# Fitting a minibinder to a DUF333 domain-containing protein

The target is a DUF333 domain-containing protein from a Deltaproteobacteria bacterium, and the sequence shown may be just one domain of it. Its binding site combines strands bearing aromatic and small residues with neighboring loops and helices that supply charged side chains.

Target sequence: MRLLVAVGLLAACSSPAKPGPTRVERTTSEGTCENIAWSCVGTLPDGSTPWGCIEGNASQTVQYQATCTPEKAGLFALGACPRDDVIAGCTVARGSQCTTTWYLAPATRASIEDDCAKQGAKLVAP

Starting minibinder, 69 residues: PPPPPSAAAARREILRRLLEYFRRRARRGDPAFTPRFLYEAERILRRADDEDGIADALAEIFRLLFGPQ

A model of the two together, with the target as the first chain:
Amino acid sequence: MRLLVAVGLLAACSSPAKPGPTRVERTTSEGTCENIAWSCVGTLPDGSTPWGCIEGNASQTVQYQATCTPEKAGLFALGACPRDDVIAGCTVARGSQCTTTWYLAPATRASIEDDCAKQGAKLVAP
Amino acid sequence: PPPPPSAAAARREILRRLLEYFRRRARRGDPAFTPRFLYEAERILRRADDEDGIADALAEIFRLLFGPQ
């Protein structure tokens, strides 16, 4: 019995002169985070009105599960922030970590732009 | 019928309710609302004296509660 031997060696990986750092930022072309794993919706203390939501990749899931608590009026979920009523957001990407903070009314586009600038974040559209 | 509240009035109401809540939790000894947290929150809110300052304060408070480190 003879096996057909088709040995195709694909030399696909030829690094340029030096490899860049392995993807230290995990953002889309639109500036939001790739592979969003969790979110934290901030509401008023009675749980009624969302006013902000932060989302991020899996590298910070445990941290934000511990941070996003009912005592702070935070609603933690394993999924992305809702986008229906958000005005704009700020993306912070450092190393393997990426978060986007989305703001709703009563924040304004101008206040969100200022917030992004204060933290060196990228302004992103919903 | 009266007009709906302005965005400025809505922002002030949100800030007032948040600050009242933070103070209440701190008085009850909630460990999430440390003296340092309350000091920073109060400092942010003291600077919120006009429309743009109130809107900026909301973003800073959200970051104080939930923001990236």

All structures and binding changes described here are computed predictions, not laboratory measurements. At the start, the binder's third helix lies against target Trp51 and Tyr103, while its first helix reaches the loops carrying target Leu44, Glu71 and Pro106. Each variant is made from, and compared with, the best design so far, called the template.

## The third helix and its tail

F66Y is expected to reduce affinity. Binder Phe66 sits at the end of the third helix, among target Cys40, Gly42, Cys68, Lys72 and Gly74. The tyrosine variant cannot be placed reliably, but a pocket lined with cysteines and glycines plausibly offers little room or bonding opportunity for an added hydroxyl.

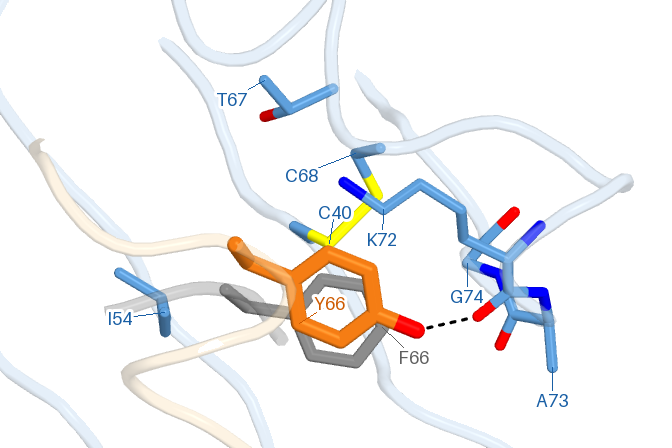
F66Y is shown with the old side chain gray, the new one orange, and target residues, including Cys40, Cys68 and Lys72, blue. Only one of the repeated predictions is pictured each time, with dashes for its possible hydrogen bonds; some don't hold up in repeat predictions, and the text doesn't count them.

For L58R+F62W, the predicted effect is strongly negative. In the template, binder Leu58 touches target Trp51 and Pro106, while binder Phe62, one turn along, covers target Trp51 through Ile54, Thr101 and Tyr103. The variant's contacts are uncertain. A charge on a nonpolar face or a larger ring against the strands could each be responsible.

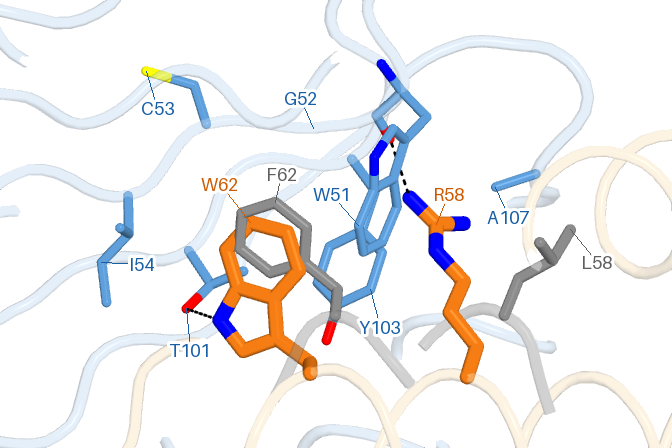
L58R+F62W appears beside target Trp51, Ile54 and Tyr103.

R63I scores below the template. Binder Arg63 forms a salt bridge with target Asp115, which the short, nonpolar isoleucine cannot do. Losing that pairing is a likely cost, although there is no dependable model of the new complex.

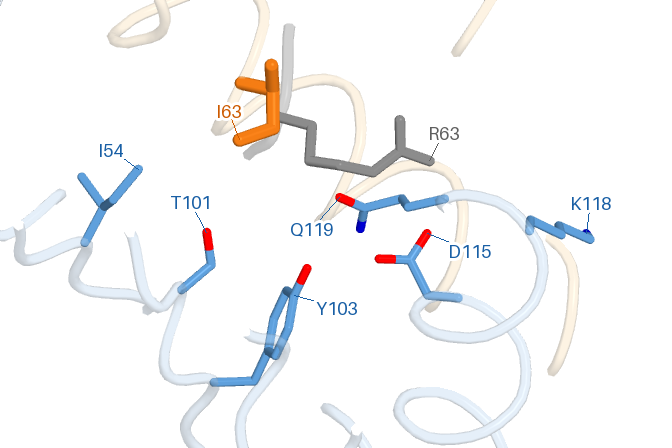
R63I is drawn with target Tyr103, Asp115 and Gln119.

F66T+P68F is expected to hurt considerably. It removes the ring of binder Phe66 from its pocket and adds one in the tail, where binder Pro68 only grazes target residues such as Ile54 and Tyr64. An underfilled pocket is a reasonable suspect, but with paired replacements and no clear binding arrangement, the cause stays open.

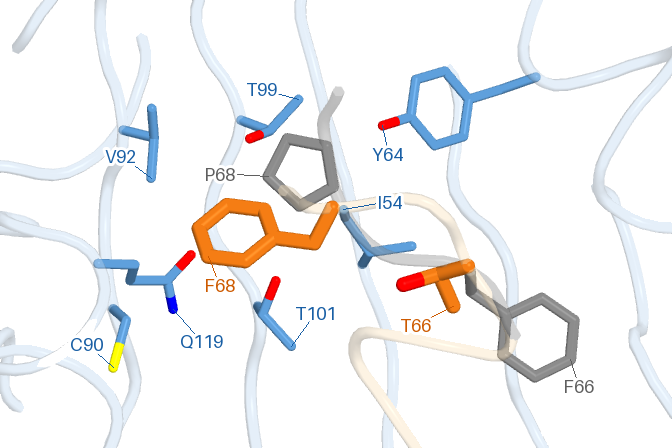
F66T+P68F is overlaid on the template's pose, near target Ile54, Tyr64 and Thr101.

F62W alone scores far below the template, so it needs no help from L58R to do harm. Binder Phe62 already lies against the strand at target Gly52 and Cys53. Tryptophan's position is unresolved, but its double ring may be too bulky to let the helix settle there.

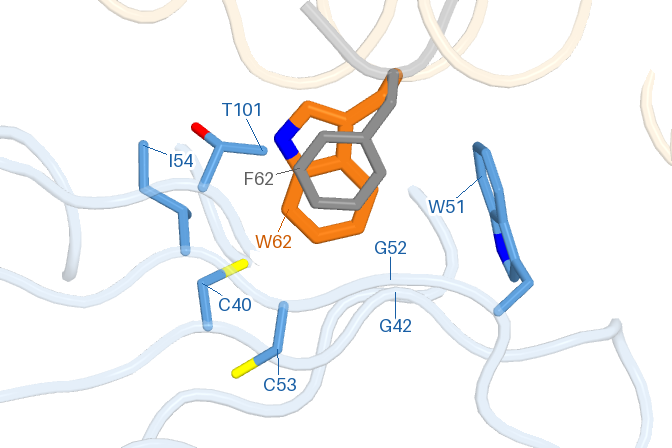
F62W is shown with target Trp51, Gly52, Cys53 and Ile54.

F66R is expected to reduce affinity sharply. A flexible, positively charged side chain replaces the binder ring that lay against target Cys40 and Cys68. No trustworthy placement emerges, and burying a charge in this largely nonpolar pocket is probably costly.

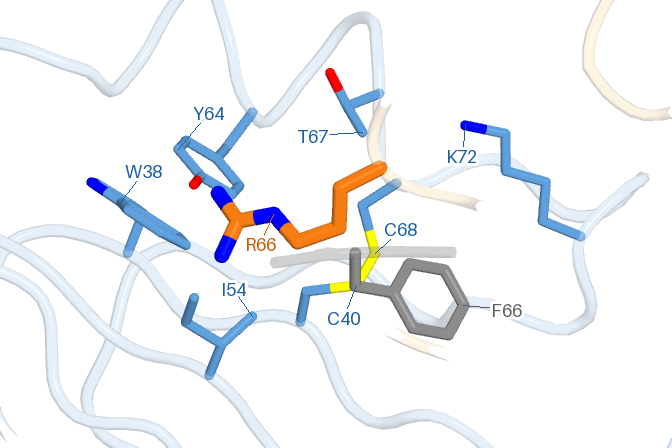
F66R is superimposed on the template's pose, among target Cys40, Tyr64 and Cys68.

The predicted effect of F66D is also strongly negative. Aspartate is short and charged, a poor substitute for the ring's packing, and its contacts are likewise undetermined. Since both charges fare badly at binder position 66, the pocket seems to prefer a nonpolar occupant.

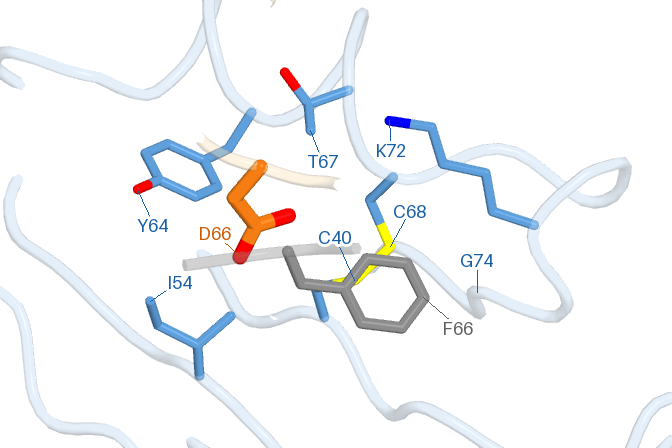
F66D is laid onto the template's pose, with target Cys40, Cys68 and Lys72.

## The loops at the rim

F33M is expected to hurt. Binder Phe33 reaches from a loop to rest on target Glu71 and Lys72. A flat ring may cover the hydrocarbon stems of these side chains better than flexible methionine does, though the variant is too uncertainly positioned to check.

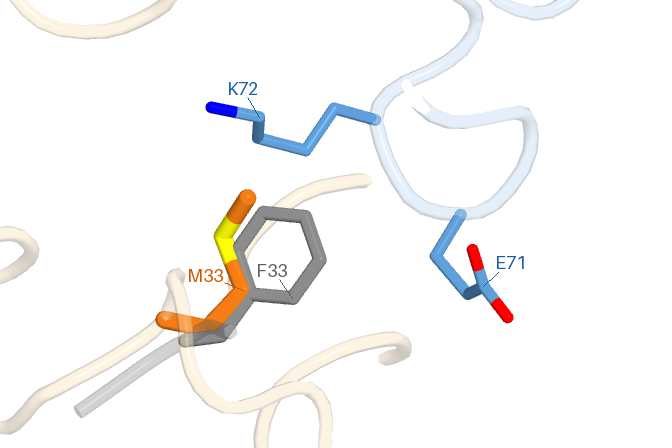
F33M appears next to target Glu71 and Lys72.

R17E is expected to enhance affinity, and the variant becomes the template. On the first helix, binder Arg17 makes a salt bridge with target Asp46, whereas Glu17 leans on target Leu44. Elsewhere, binder Arg11 moves its hydrogen bond from the backbone of target Pro106 to that of Ala105, and binder Asp56 no longer sits near the like-charged target Asp114. The gain may come from these small adjustments, a reminder that a modelled salt bridge can be dispensable.

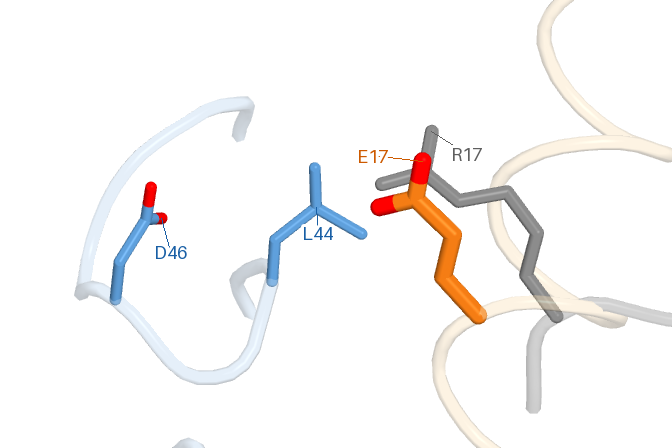
R17E is drawn with target Leu44 and Asp46.

## The strand surface and the adjoining pocket

F66W scores far below the new template. Tryptophan keeps the phenylalanine's packing partners, reaches others including target Trp51 and Ile54, and hydrogen-bonds to the backbone of target Lys72. However, binder Phe33 leaves target Glu71 and Lys72, binder Arg11 loses its hydrogen bond, and binder Asp56 approaches the like-charged target Asp115. The larger ring apparently gains local contacts at the expense of the wider fit.

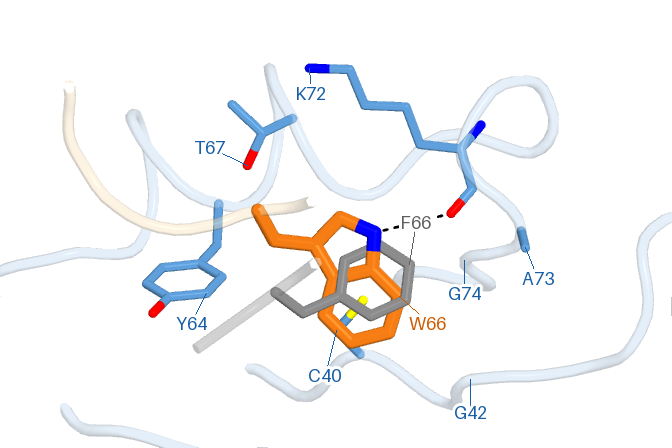
F66W is shown among target Cys40, Tyr64, Thr67 and Lys72.

L58V has a negative predicted effect. Both side chains touch target Trp51, but with valine, binder Ala55 parts from target Pro106 and Ala107, and binder Tyr21 stops packing against target Glu71. The shorter, beta-branched side chain may seat the helix less well.

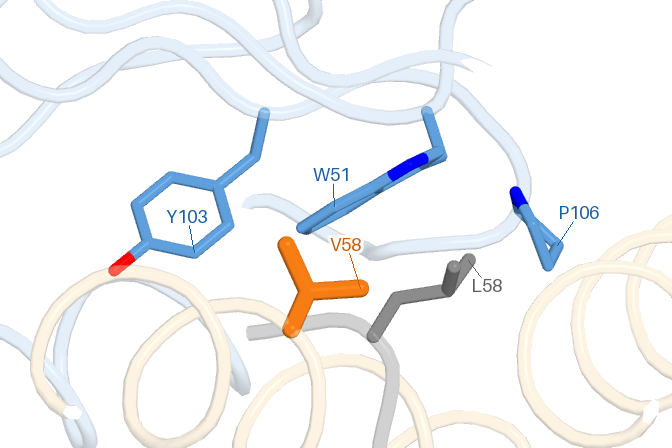
L58V appears with target Trp51, Tyr103 and Pro106.

E51Q+L65Y is expected to reduce affinity greatly. Binder position 51 only brushes target Pro106, before and after. Binder Tyr65 retains leucine's contacts with target Trp51 and Lys72 and adds a hydrogen bond to the Lys72 backbone, but the binder shifts and its Phe33 loses its packing. Tyrosine's bulk is the likelier cause, although neither replacement is tested alone.

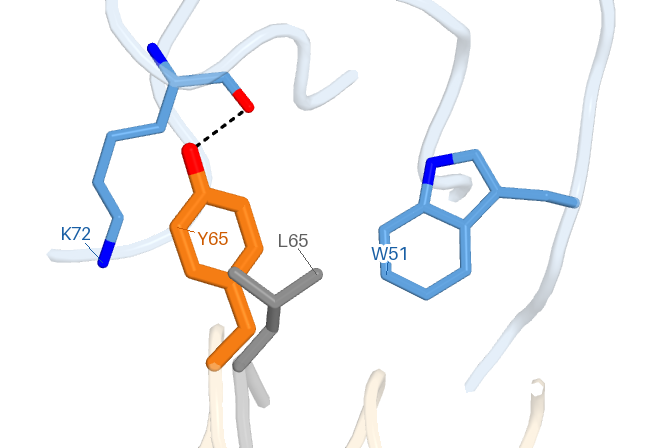
L65Y is drawn beside target Trp51 and Lys72.

For F62T, the predicted effect is strongly positive, and it joins R17E in the template. Binder Thr62 still touches target Cys53, Ile54 and Thr101, while giving up Trp51 and Gly52. Farther away, binder Ala7 and Glu51 now meet target Pro106, and binder Asp52 hydrogen-bonds to the backbone of target Thr108, though some first-helix packing is lost. Together with F62W, this suggests that space at position 62 is tight, and that a small side chain lets the helix engage the target's Pro106 loop.

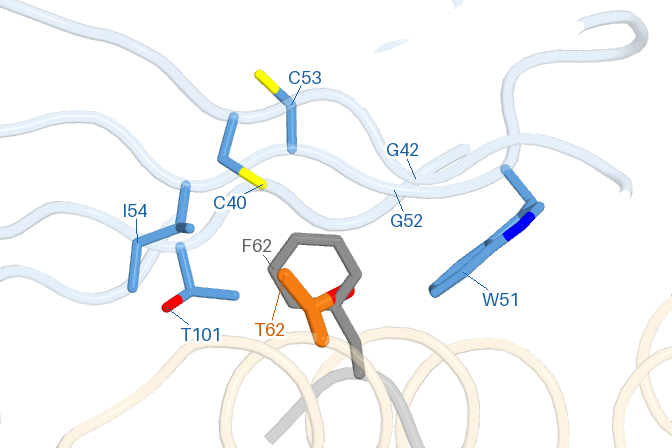
F62T is shown with target Trp51, Cys53, Ile54 and Thr101.

## Around target Tyr103 and Pro106

A59I+R63N is expected to hurt badly. In the template, binder Ala59 lies against target Tyr103, and binder Arg63 both hydrogen-bonds to that tyrosine and pairs with target Asp115. The new arrangement is uncertain. Isoleucine may crowd the tyrosine, and asparagine, like the isoleucine in R63I, cannot form the salt bridge, so either could contribute.

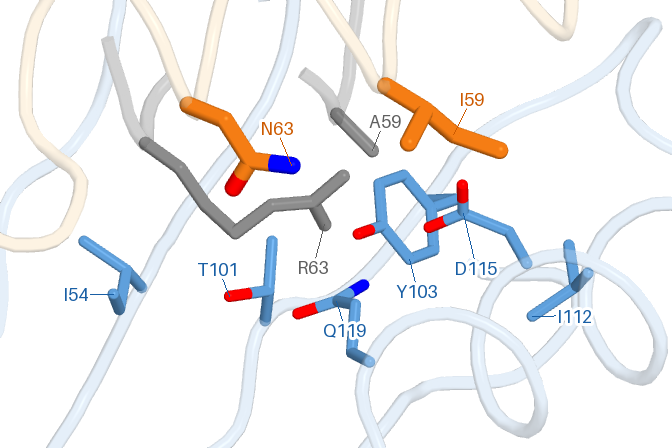
A59I+R63N appears near target Tyr103, Asp115 and Gln119.

R11M+L58E scores far below the template. Binder Met11 contacts target Trp51 and Pro106, but lacks arginine's hydrogen bond to the backbone of target Ala105. Binder Glu58 lies against target Tyr103 instead of Trp51, and binder Asp52 loses its hydrogen bonds to target Thr108. Lost polar anchors and a charge on the nonpolar face are both plausible costs, and this variant cannot separate them.

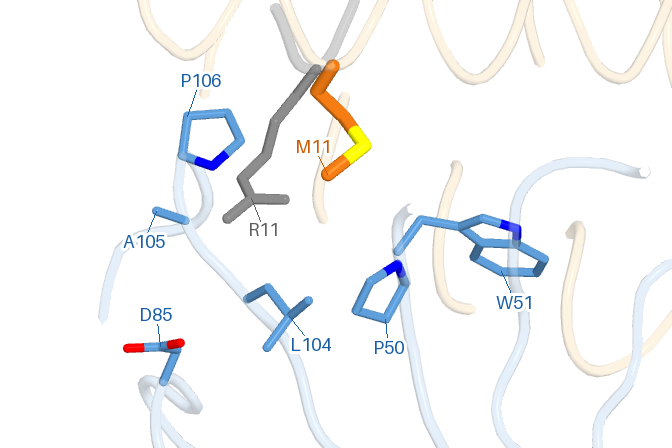
R11M is drawn with target Trp51, Leu104, Ala105 and Pro106.

A7S+A55I has a strongly negative predicted effect. Binder Ala7 rests on target Pro106, and binder Ala55 skims target Tyr103, Leu104, Pro106 and Ala107. Such light contact need not mean there is room for isoleucine, and polar serine may suit the proline ring poorly. Without a reliable structure, both ideas remain conjecture.

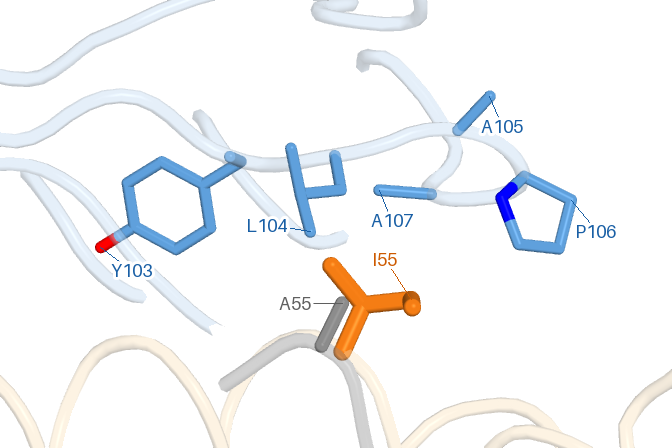
A55I is shown alongside target Tyr103 through Ala107.

A7L+G67V is expected to help, and both replacements are carried forward. Binder Leu7 keeps alanine's contact with target Pro106 while offering more nonpolar surface. In the tail, binder Gly67 lightly touches target Tyr64 and Thr67, and Val67 is similarly marginal against Ile54 and Tyr64. Binder Ile14, Tyr21 and Pro68 gain packing against target Leu44, Glu71 and Thr67, respectively, while binder Phe66 loses its packing against Tyr64. Either replacement could be behind this modest rearrangement.

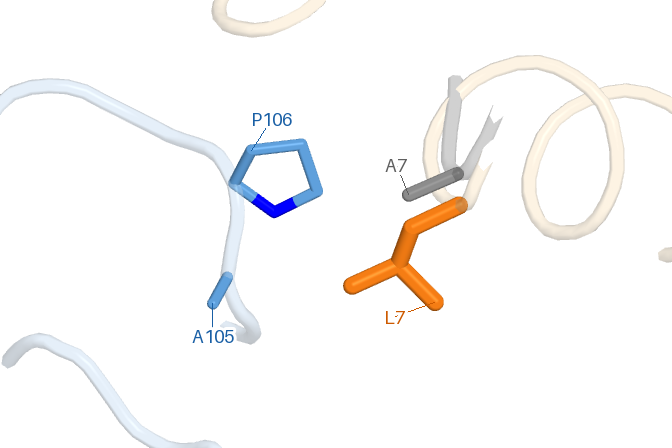
A7L appears beside target Ala105 and Pro106.

## The interface as a whole

The best design carries A7L+R17E+F62T+G67V. It scores far above the starting design, and its interface is predicted with confidence.

Final sequence: PPPPPSLAAARREILRELLEYFRRRARRGDPAFTPRFLYEAERILRRADDEDGIADALAEITRLLFVPQ

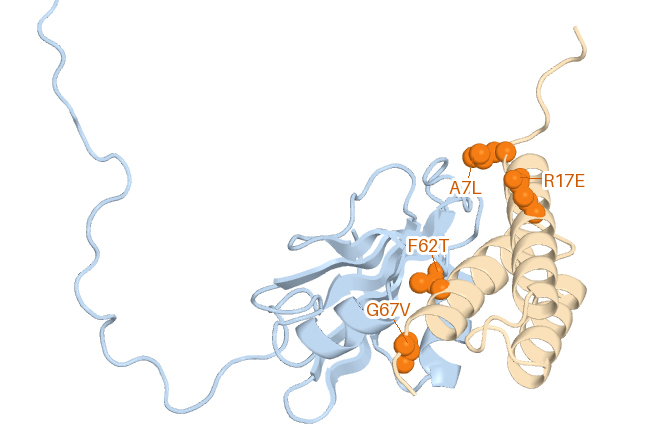
The final complex is shown with the target pale blue, the binder pale orange, and side chains that differ from the start as orange spheres.

The predictions favor a nonpolar third-helix face with carefully sized side chains. Binder Phe66 suits the pocket at target Cys40 and Cys68 better than any alternative tried, binder Leu58, Ile61 and Leu65 cover target Trp51, and a small threonine at position 62 is preferred to an aromatic ring. At the edges, the favored design rests binder Phe33 on target Lys72, binder Glu17 on target Leu44, and binder Leu7 on target Pro106.

Its modelled polar anchors are binder Arg63 with target Asp115 and Tyr103, binder Arg11 with the backbone of target Ala105, and binder Asp52 with target Thr108.

The predictions disfavor charge, a hydroxyl or a larger ring at binder position 66, tryptophan at 62, valine at 58, methionine at 33, and the loss of Arg63. Paired replacements also caution, less conclusively, against charge at 58 and extra bulk at 55, 59 or 65. Overall, they favor side chains that keep the whole binder seated over those that add contacts in one spot.